Scientist: The target is a type II bacterial toxin-antitoxin system ParE-like toxin domain-containing protein from Candidatus Gottesmanbacteria.

Target sequence: MYSIQFTNASLRIFKKLPKDVQDQIKKRVVILKDNPLSGEQLKGVFHKFRSLHLSLNGVSYRVIYQVLPKVNTVIIFLADKRENIYKRLETQIS

Starting nanobody, numbered sequentially: QVQLVESGGGLVQAGGSLRLSCAASGSISSAIYVGWYRQAPGKQRELVAAIFNNGGTKYADSVKGRFTLSRDNAKNTVYLQMNSLKPEDTAVYYCNVYSSRDYWGQGTQVTVSS

This is the structural model for those sequences.
Amino acid sequence: MYSIQFTNASLRIFKKLPKDVQDQIKKRVVILKDNPLSGEQLKGVFHKFRSLHLSLNGVSYRVIYQVLPKVNTVIIFLADKRENIYKRLETQIS
Amino acid sequence: QVQLVESGGGLVQAGGSLRLSCAASGSISSAIYVGWYRQAPGKQRELVAAIFNNGGTKYADSVKGRFTLSRDNAKNTVYLQMNSLKPEDTAVYYCNVYSSRDYWGQGTQVTVSS
Repeated sequence: MYSIQFTNASLRIFKKLPKDVQDQIKKRVVILKDNPLSGEQLKGVFHKFRSLHLSLNGVSYRVIYQVLPKVNTVIIFLADKRENIYKRLETQIS
Repeated sequence: QVQLVESGGGLVQAGGSLRLSCAASGSISSAIYVGWYRQAPGKQRELVAAIFNNGGTKYADSVKGRFTLSRDNAKNTVYLQMNSLKPEDTAVYYCNVYSSRDYWGQGTQVTVSS
């Protein structure tokens, strides 16, 4: 069973989301403890990352994460609206 | 490139203490995690302790309550305080920093005699 960790940057962005969105993301992220490879693998330079998808109230969200088997941990790099994902991801990972 | 240099290893009696240090040549404040692994002769390298970007920690079950991992970002240094040492803690201890890739130190020998 994997542990879940947010980076400091991802936590700051996550905390700005509506509370109901935060709660739904937490529920989806918990699934990664037992099934860390369930998210869709990203392409290109981001191939180390996976994405969970969810929709709430007509809005699409993404949780971008990496699985680190050596420390039995899933790291959440970003949880945000779909439209913000690649812009923020480039900033945080560059 | 980040270079890592371990120090603080040595010979110690069972029940004793050692403090390992790992000095980094560059900043470790943004690392995804930093930590320590160990490898005894004929065994696989195993995780001892890791500290993540957000300050969360993870310890091997065999060292919980005895070892404490910390870091000083201003000094670019990671520490492993090892208390109540046992002969089974005998190993080469390696510092590890993960960012976009793994960086490893050369290792420092810890030998615990009974």

Colleague: Every structure and outcome here comes from computer prediction, and none from measurement.

Scientist: The first trial combines binder swaps N53L and Y98F. N53, in CDR2, touches target T7 and hydrogen-bonds with N8. Y98, in CDR3, hydrogen-bonds to target Q66 and rests against L68.

Colleague: Predicted affinity is far lower, and no reliable pose emerges. Both swaps remove polar groups, but this trial can't apportion the blame.

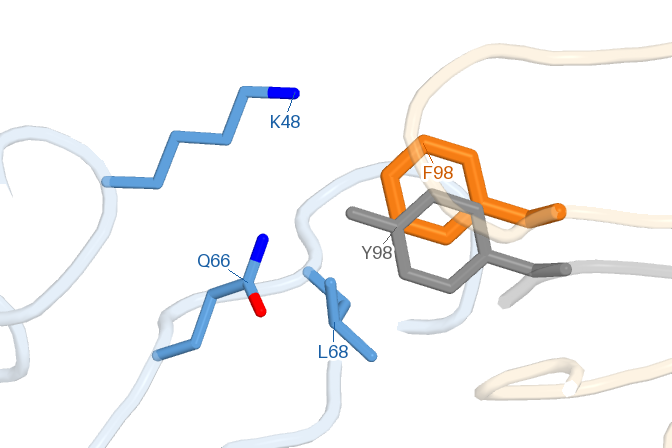
Y98F near target K48, Q66 and L68, with the old side chain gray, the new one orange and target residues blue. In every panel, a dashed line is a polar contact in that particular model; the text goes by what most predictions agree on, which may be fewer bonds.

Scientist: What about N53S with Y98Q, at those same positions?

Colleague: The pair is computed to be unfavorable. Serine only grazes target N8, glutamine hydrogen-bonds to target K70 instead of Q66, and binder I32 loses target F77. Either swap could be responsible.

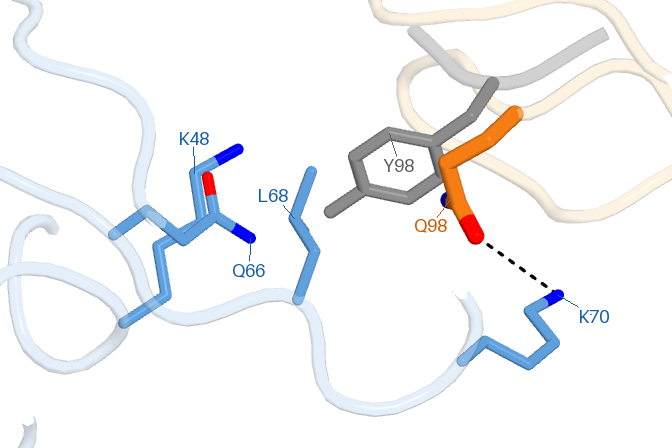
Y98Q with target K48, Q66, L68 and K70.

Scientist: Next is N54T in CDR2, where asparagine hydrogen-bonds to target Q5 and the backbone of F6.

Colleague: That is predicted to diminish binding. Threonine keeps the Q5 bond but merely leans on F6. Binder N53 loses its T7 contact and part of its bonding to N8, and I32 loses target F77, so the loop probably sits less well.

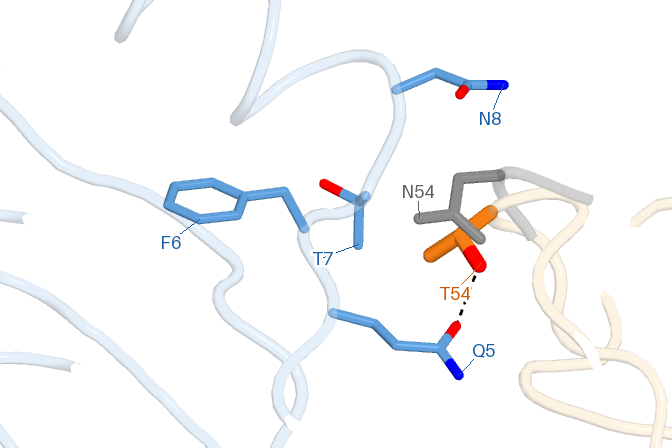
N54T with target Q5, F6, T7 and N8.

Scientist: And N53I alone, replacing the asparagine that meets target T7 and N8?

Colleague: It is predicted to be harmful. Isoleucine just brushes T7, and the N8 bonds vanish. Those involve backbone atoms, so a branched, nonpolar side chain may disturb the local shape they require.

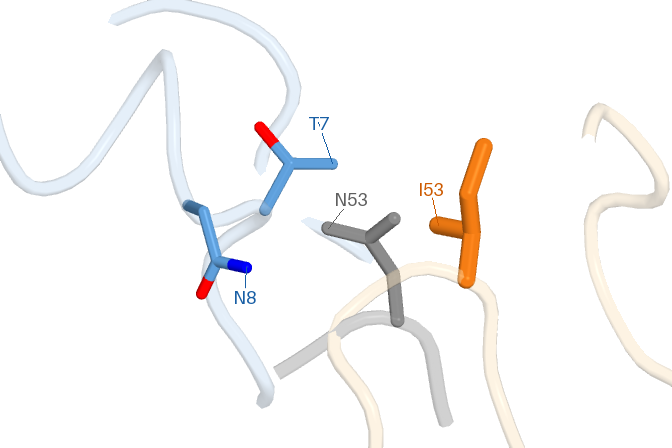
N53I with target T7 and N8.

Scientist: In CDR1, Y33 lies against target L68 and V71. What does Y33D do?

Colleague: It is predicted to be harmless, though no gain, so it isn't kept. Aspartate forms a salt bridge with target K70, plausibly offsetting the lost ring contacts. Binder framework residue Y37 now touches K70 instead of bonding to its backbone.

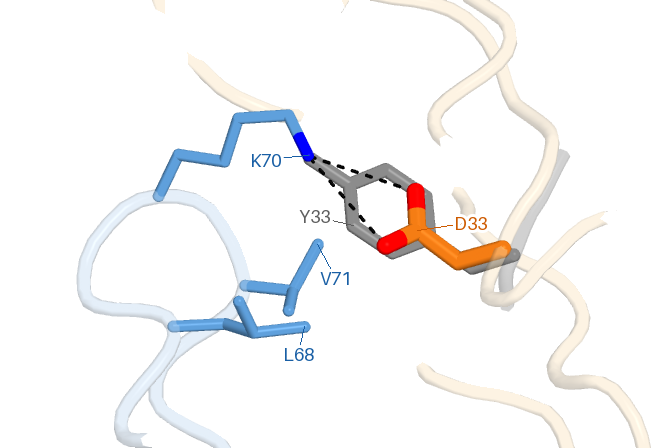
Y33D with target L68, K70 and V71.

Scientist: Y98G removes the side chain that reaches target Q66 and L68.

Colleague: This is predicted to destabilize the complex. Glycine makes no lasting contact, and binder S100 loses its backbone hydrogen bond to target K48. The ring likely both fills space and steadies CDR3.

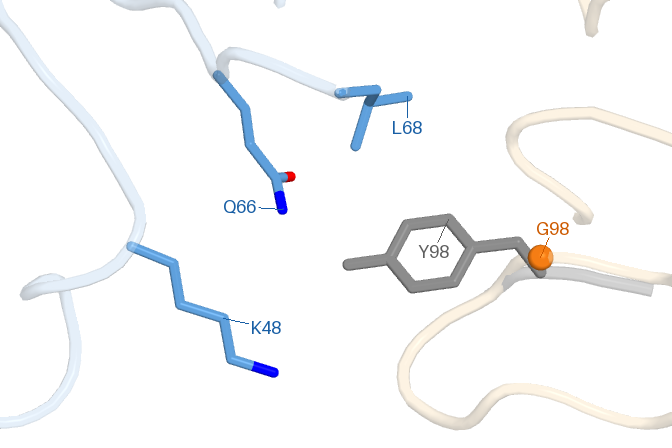
Y98G with target K48, Q66 and L68.

Scientist: How about K58R in CDR2? Lysine touches target V71 and hydrogen-bonds to S3 and the N72 backbone.

Colleague: Predicted affinity is lower. Arginine keeps S3 but trades the other contacts for a bond to V71's backbone. The charge is unchanged, which suggests its broader tip fits less well.

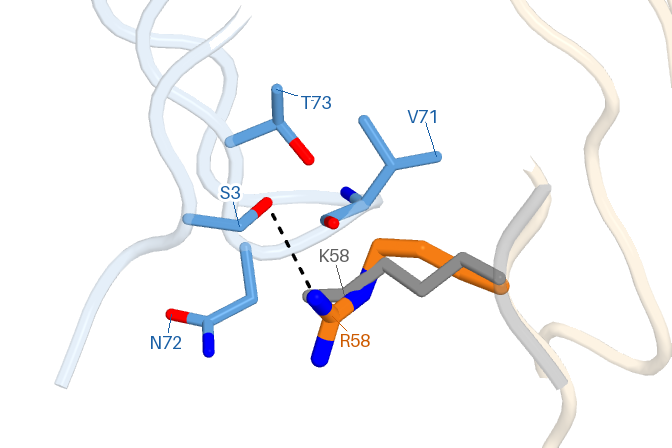
K58R with target S3, V71, N72 and T73.

Scientist: Then F52P, also in CDR2, where the ring nestles among target Q5, V71, T73 and I75.

Colleague: The swap is computed to be highly unfavorable, leaving no dependable pose. Proline probably cannot cover that strand surface, and it may distort the binder's backbone.

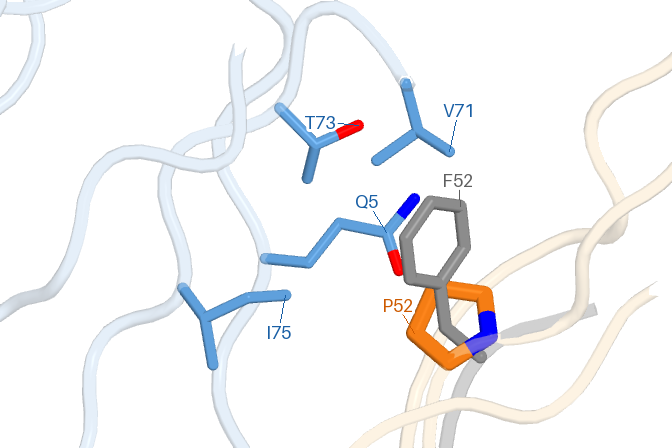
F52P with target Q5, V71, T73 and I75.

Scientist: What happens with N53D, at the residue holding target T7 and N8?

Colleague: It is predicted to boost binding and becomes the best design so far. The contacts are unchanged, so they don't explain the gain. Aspartate keeps asparagine's shape, and its charge may suit this lysine-rich target.

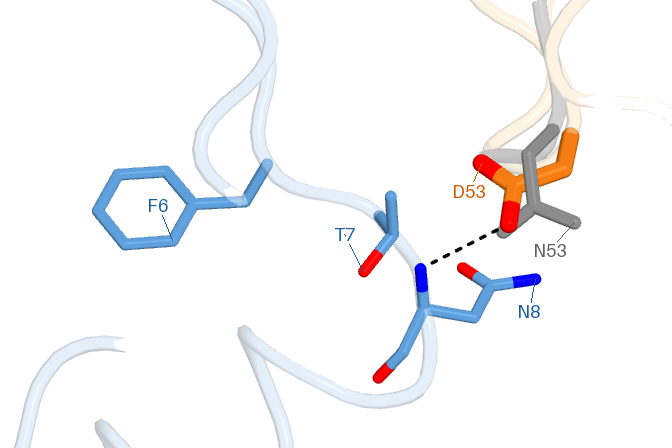
N53D with target F6, T7 and N8.

Scientist: On that design come N54I and G56S in CDR2. N54 bonds to target Q5 and F6, while G56 has no lasting contact.

Colleague: Together they are predicted to be helpful, and both carry forward. Isoleucine settles against target helix residues N8 and L11 while serine takes over bonding to Q5, though binder K58 stops packing against target V71. They may divide the work, but neither can be credited alone.

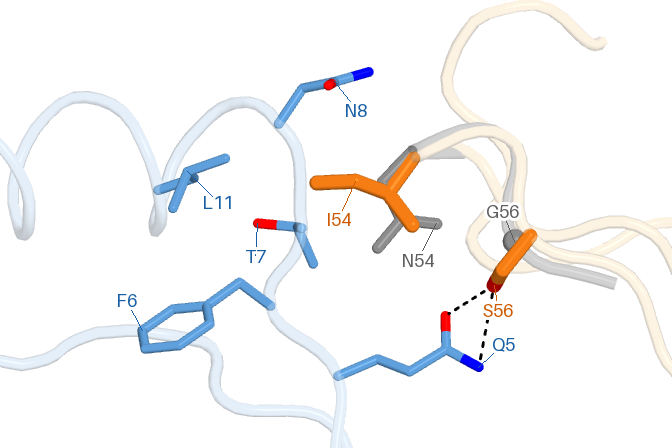
N54I and G56S with target Q5, F6, T7, N8 and L11.

Scientist: Now Y33S, replacing the ring beside target L68 and V71.

Colleague: Predicted affinity falls. Serine finds no stable partner, although binder Y37 gains contact with target K70. Unlike aspartate, it apparently offers nothing in exchange for the ring.

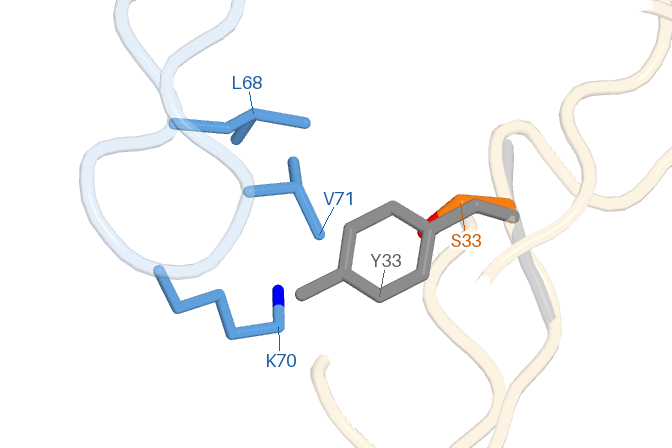
Y33S with target L68, K70 and V71.

Scientist: And S100L in CDR3? Serine's only contact is through its backbone, to target K48.

Colleague: It is predicted to stabilize the complex, giving a new best design so far. Leucine retains that bond and reaches target F49, F77 and I93, likely burying a hydrophobic patch that serine leaves unused.

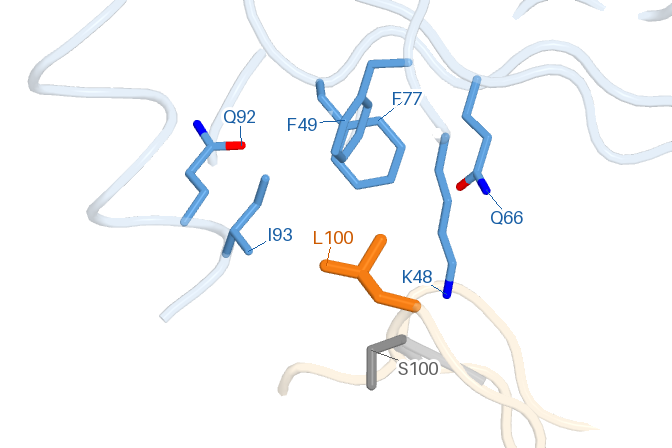
S100L with target K48, F49, Q66, F77, Q92 and I93.

Scientist: What does Y33P do to the position facing target L68 and V71?

Colleague: It is predicted to be very harmful. The binder shifts, putting proline against target T7. Binder I32 loses target I75 and F77, and F52 loses V71. New contacts, including a salt bridge from binder E46 to target K70, seem poor compensation. Proline may reshape CDR1.

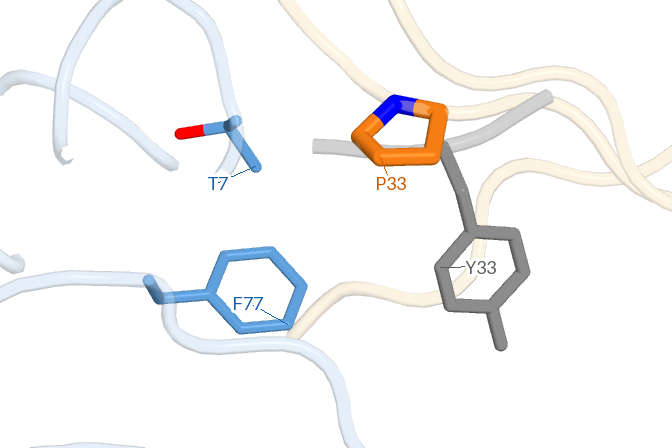
Y33P with target T7 and F77, the old binder superimposed on the new pose.

Scientist: D53L replaces the aspartate that engages target T7 and N8.

Colleague: Predicted affinity drops sharply, with no trustworthy pose. As with isoleucine, a bulky nonpolar residue seems ill suited here. Leucine alone could therefore account for the first trial's result, leaving Y98F unresolved.

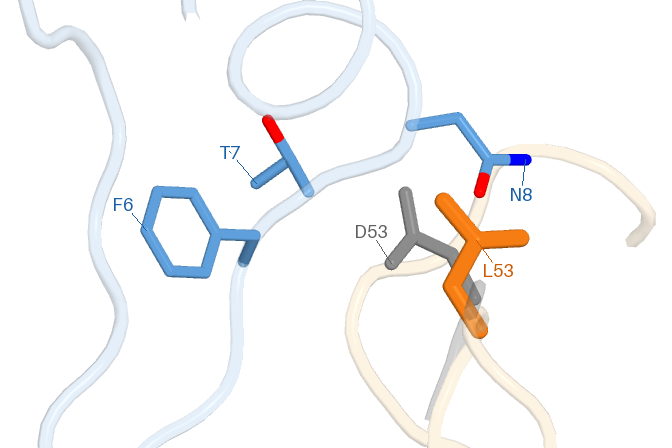
D53L with target F6, T7 and N8.

Scientist: What about A50H in CDR2, where alanine only skims target V71?

Colleague: That is predicted to diminish binding greatly. Histidine presses against V71 and binder Y33 gains a bond to target K70. However, binder L47 loses V71, and K58 loses target S3 and N72. The ring probably crowds its neighbors.

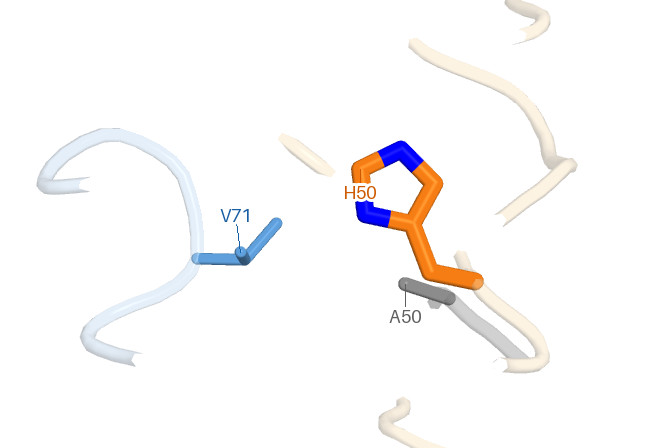
A50H with target V71.

Scientist: Consider Y98W, exchanging the tyrosine at target Q66 and L68.

Colleague: Predicted affinity is about the same, so tyrosine stays. Tryptophan lies against target Q66, L68 and F77, but the Q66 hydrogen bond goes, as does binder L100's bond to target K48. Binder I32 gains target T7, and Y37 bonds to K70's backbone. Gains and losses appear to cancel.

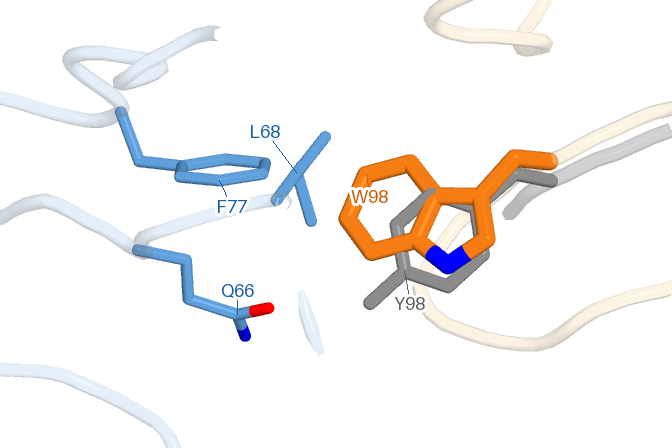
Y98W with target Q66, L68 and F77.

Scientist: And A50V, at the alanine just within reach of target V71?

Colleague: It is computed to be neutral and isn't kept. Valine meets V71 more fully, and binder Y98 nestles against target Q66. There seems to be room for valine, but little to gain.

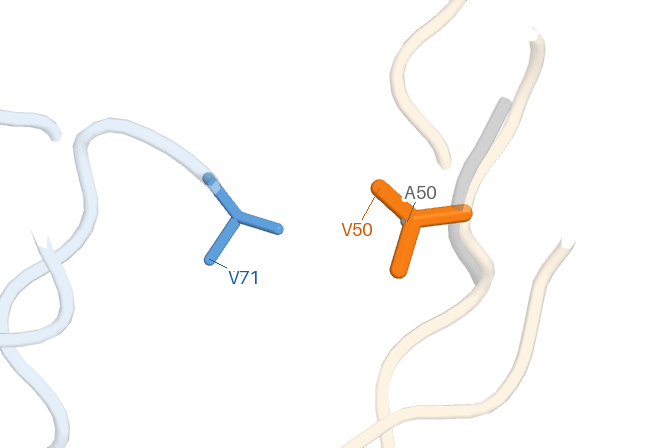
A50V with target V71.

Scientist: How does S56T fare, where serine hydrogen-bonds to target Q5?

Colleague: It is predicted to be harmless without helping, so serine remains. Threonine keeps the bond, while binder I54 swaps its contact with target N8 for F6. The shared hydroxyl is probably what matters.

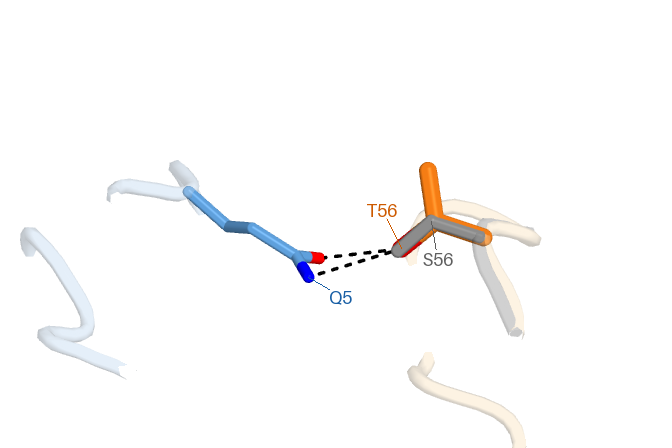
S56T with target Q5.

Scientist: Which design is best overall?

Colleague: The one carrying N53D, N54I, G56S and S100L. Its predicted affinity is far higher than the starting design's, and its interface is modelled with confidence.

Final sequence: QVQLVESGGGLVQAGGSLRLSCAASGSISSAIYVGWYRQAPGKQRELVAAIFDIGSTKYADSVKGRFTLSRDNAKNTVYLQMNSLKPEDTAVYYCNVYSLRDYWGQGTQVTVSS

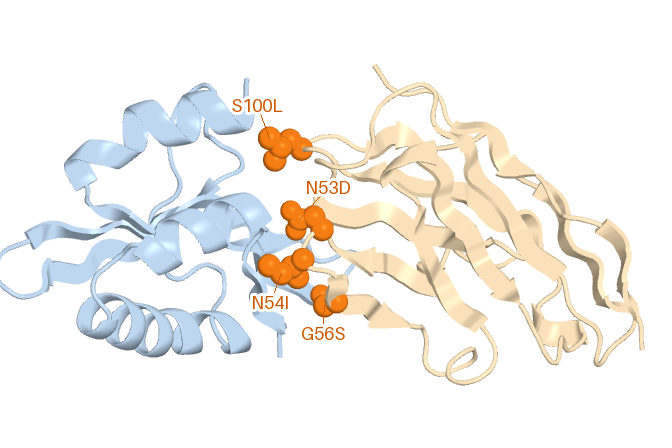
The final complex, with the target pale blue, the binder pale orange and side chains that differ from the start as orange spheres.

Scientist: So what does this target want from a binder?

Colleague: The predictions favor nonpolar cover for its strands and nearby patch: binder F52 over target V71, T73 and I75, I32 against target I75 and F77, and L100 against target F49, F77 and I93. Binder position 98 suits a large aromatic beside target Q66 and L68. Position 33 suits tyrosine, or aspartate reaching target K70, which binder D102 also pairs with.

Around the target's N-terminal segment, they favor binder D53 at T7 and N8, I54 against L11 together with a small hydroxyl residue at 56 for Q5, and K58 bonding to S3 and the N72 backbone.

They disfavor, on the binder, proline at 33 or 52, leucine or isoleucine at 53, histidine at 50, arginine at 58, serine at 33, glycine at 98, and threonine as a lone swap at 54.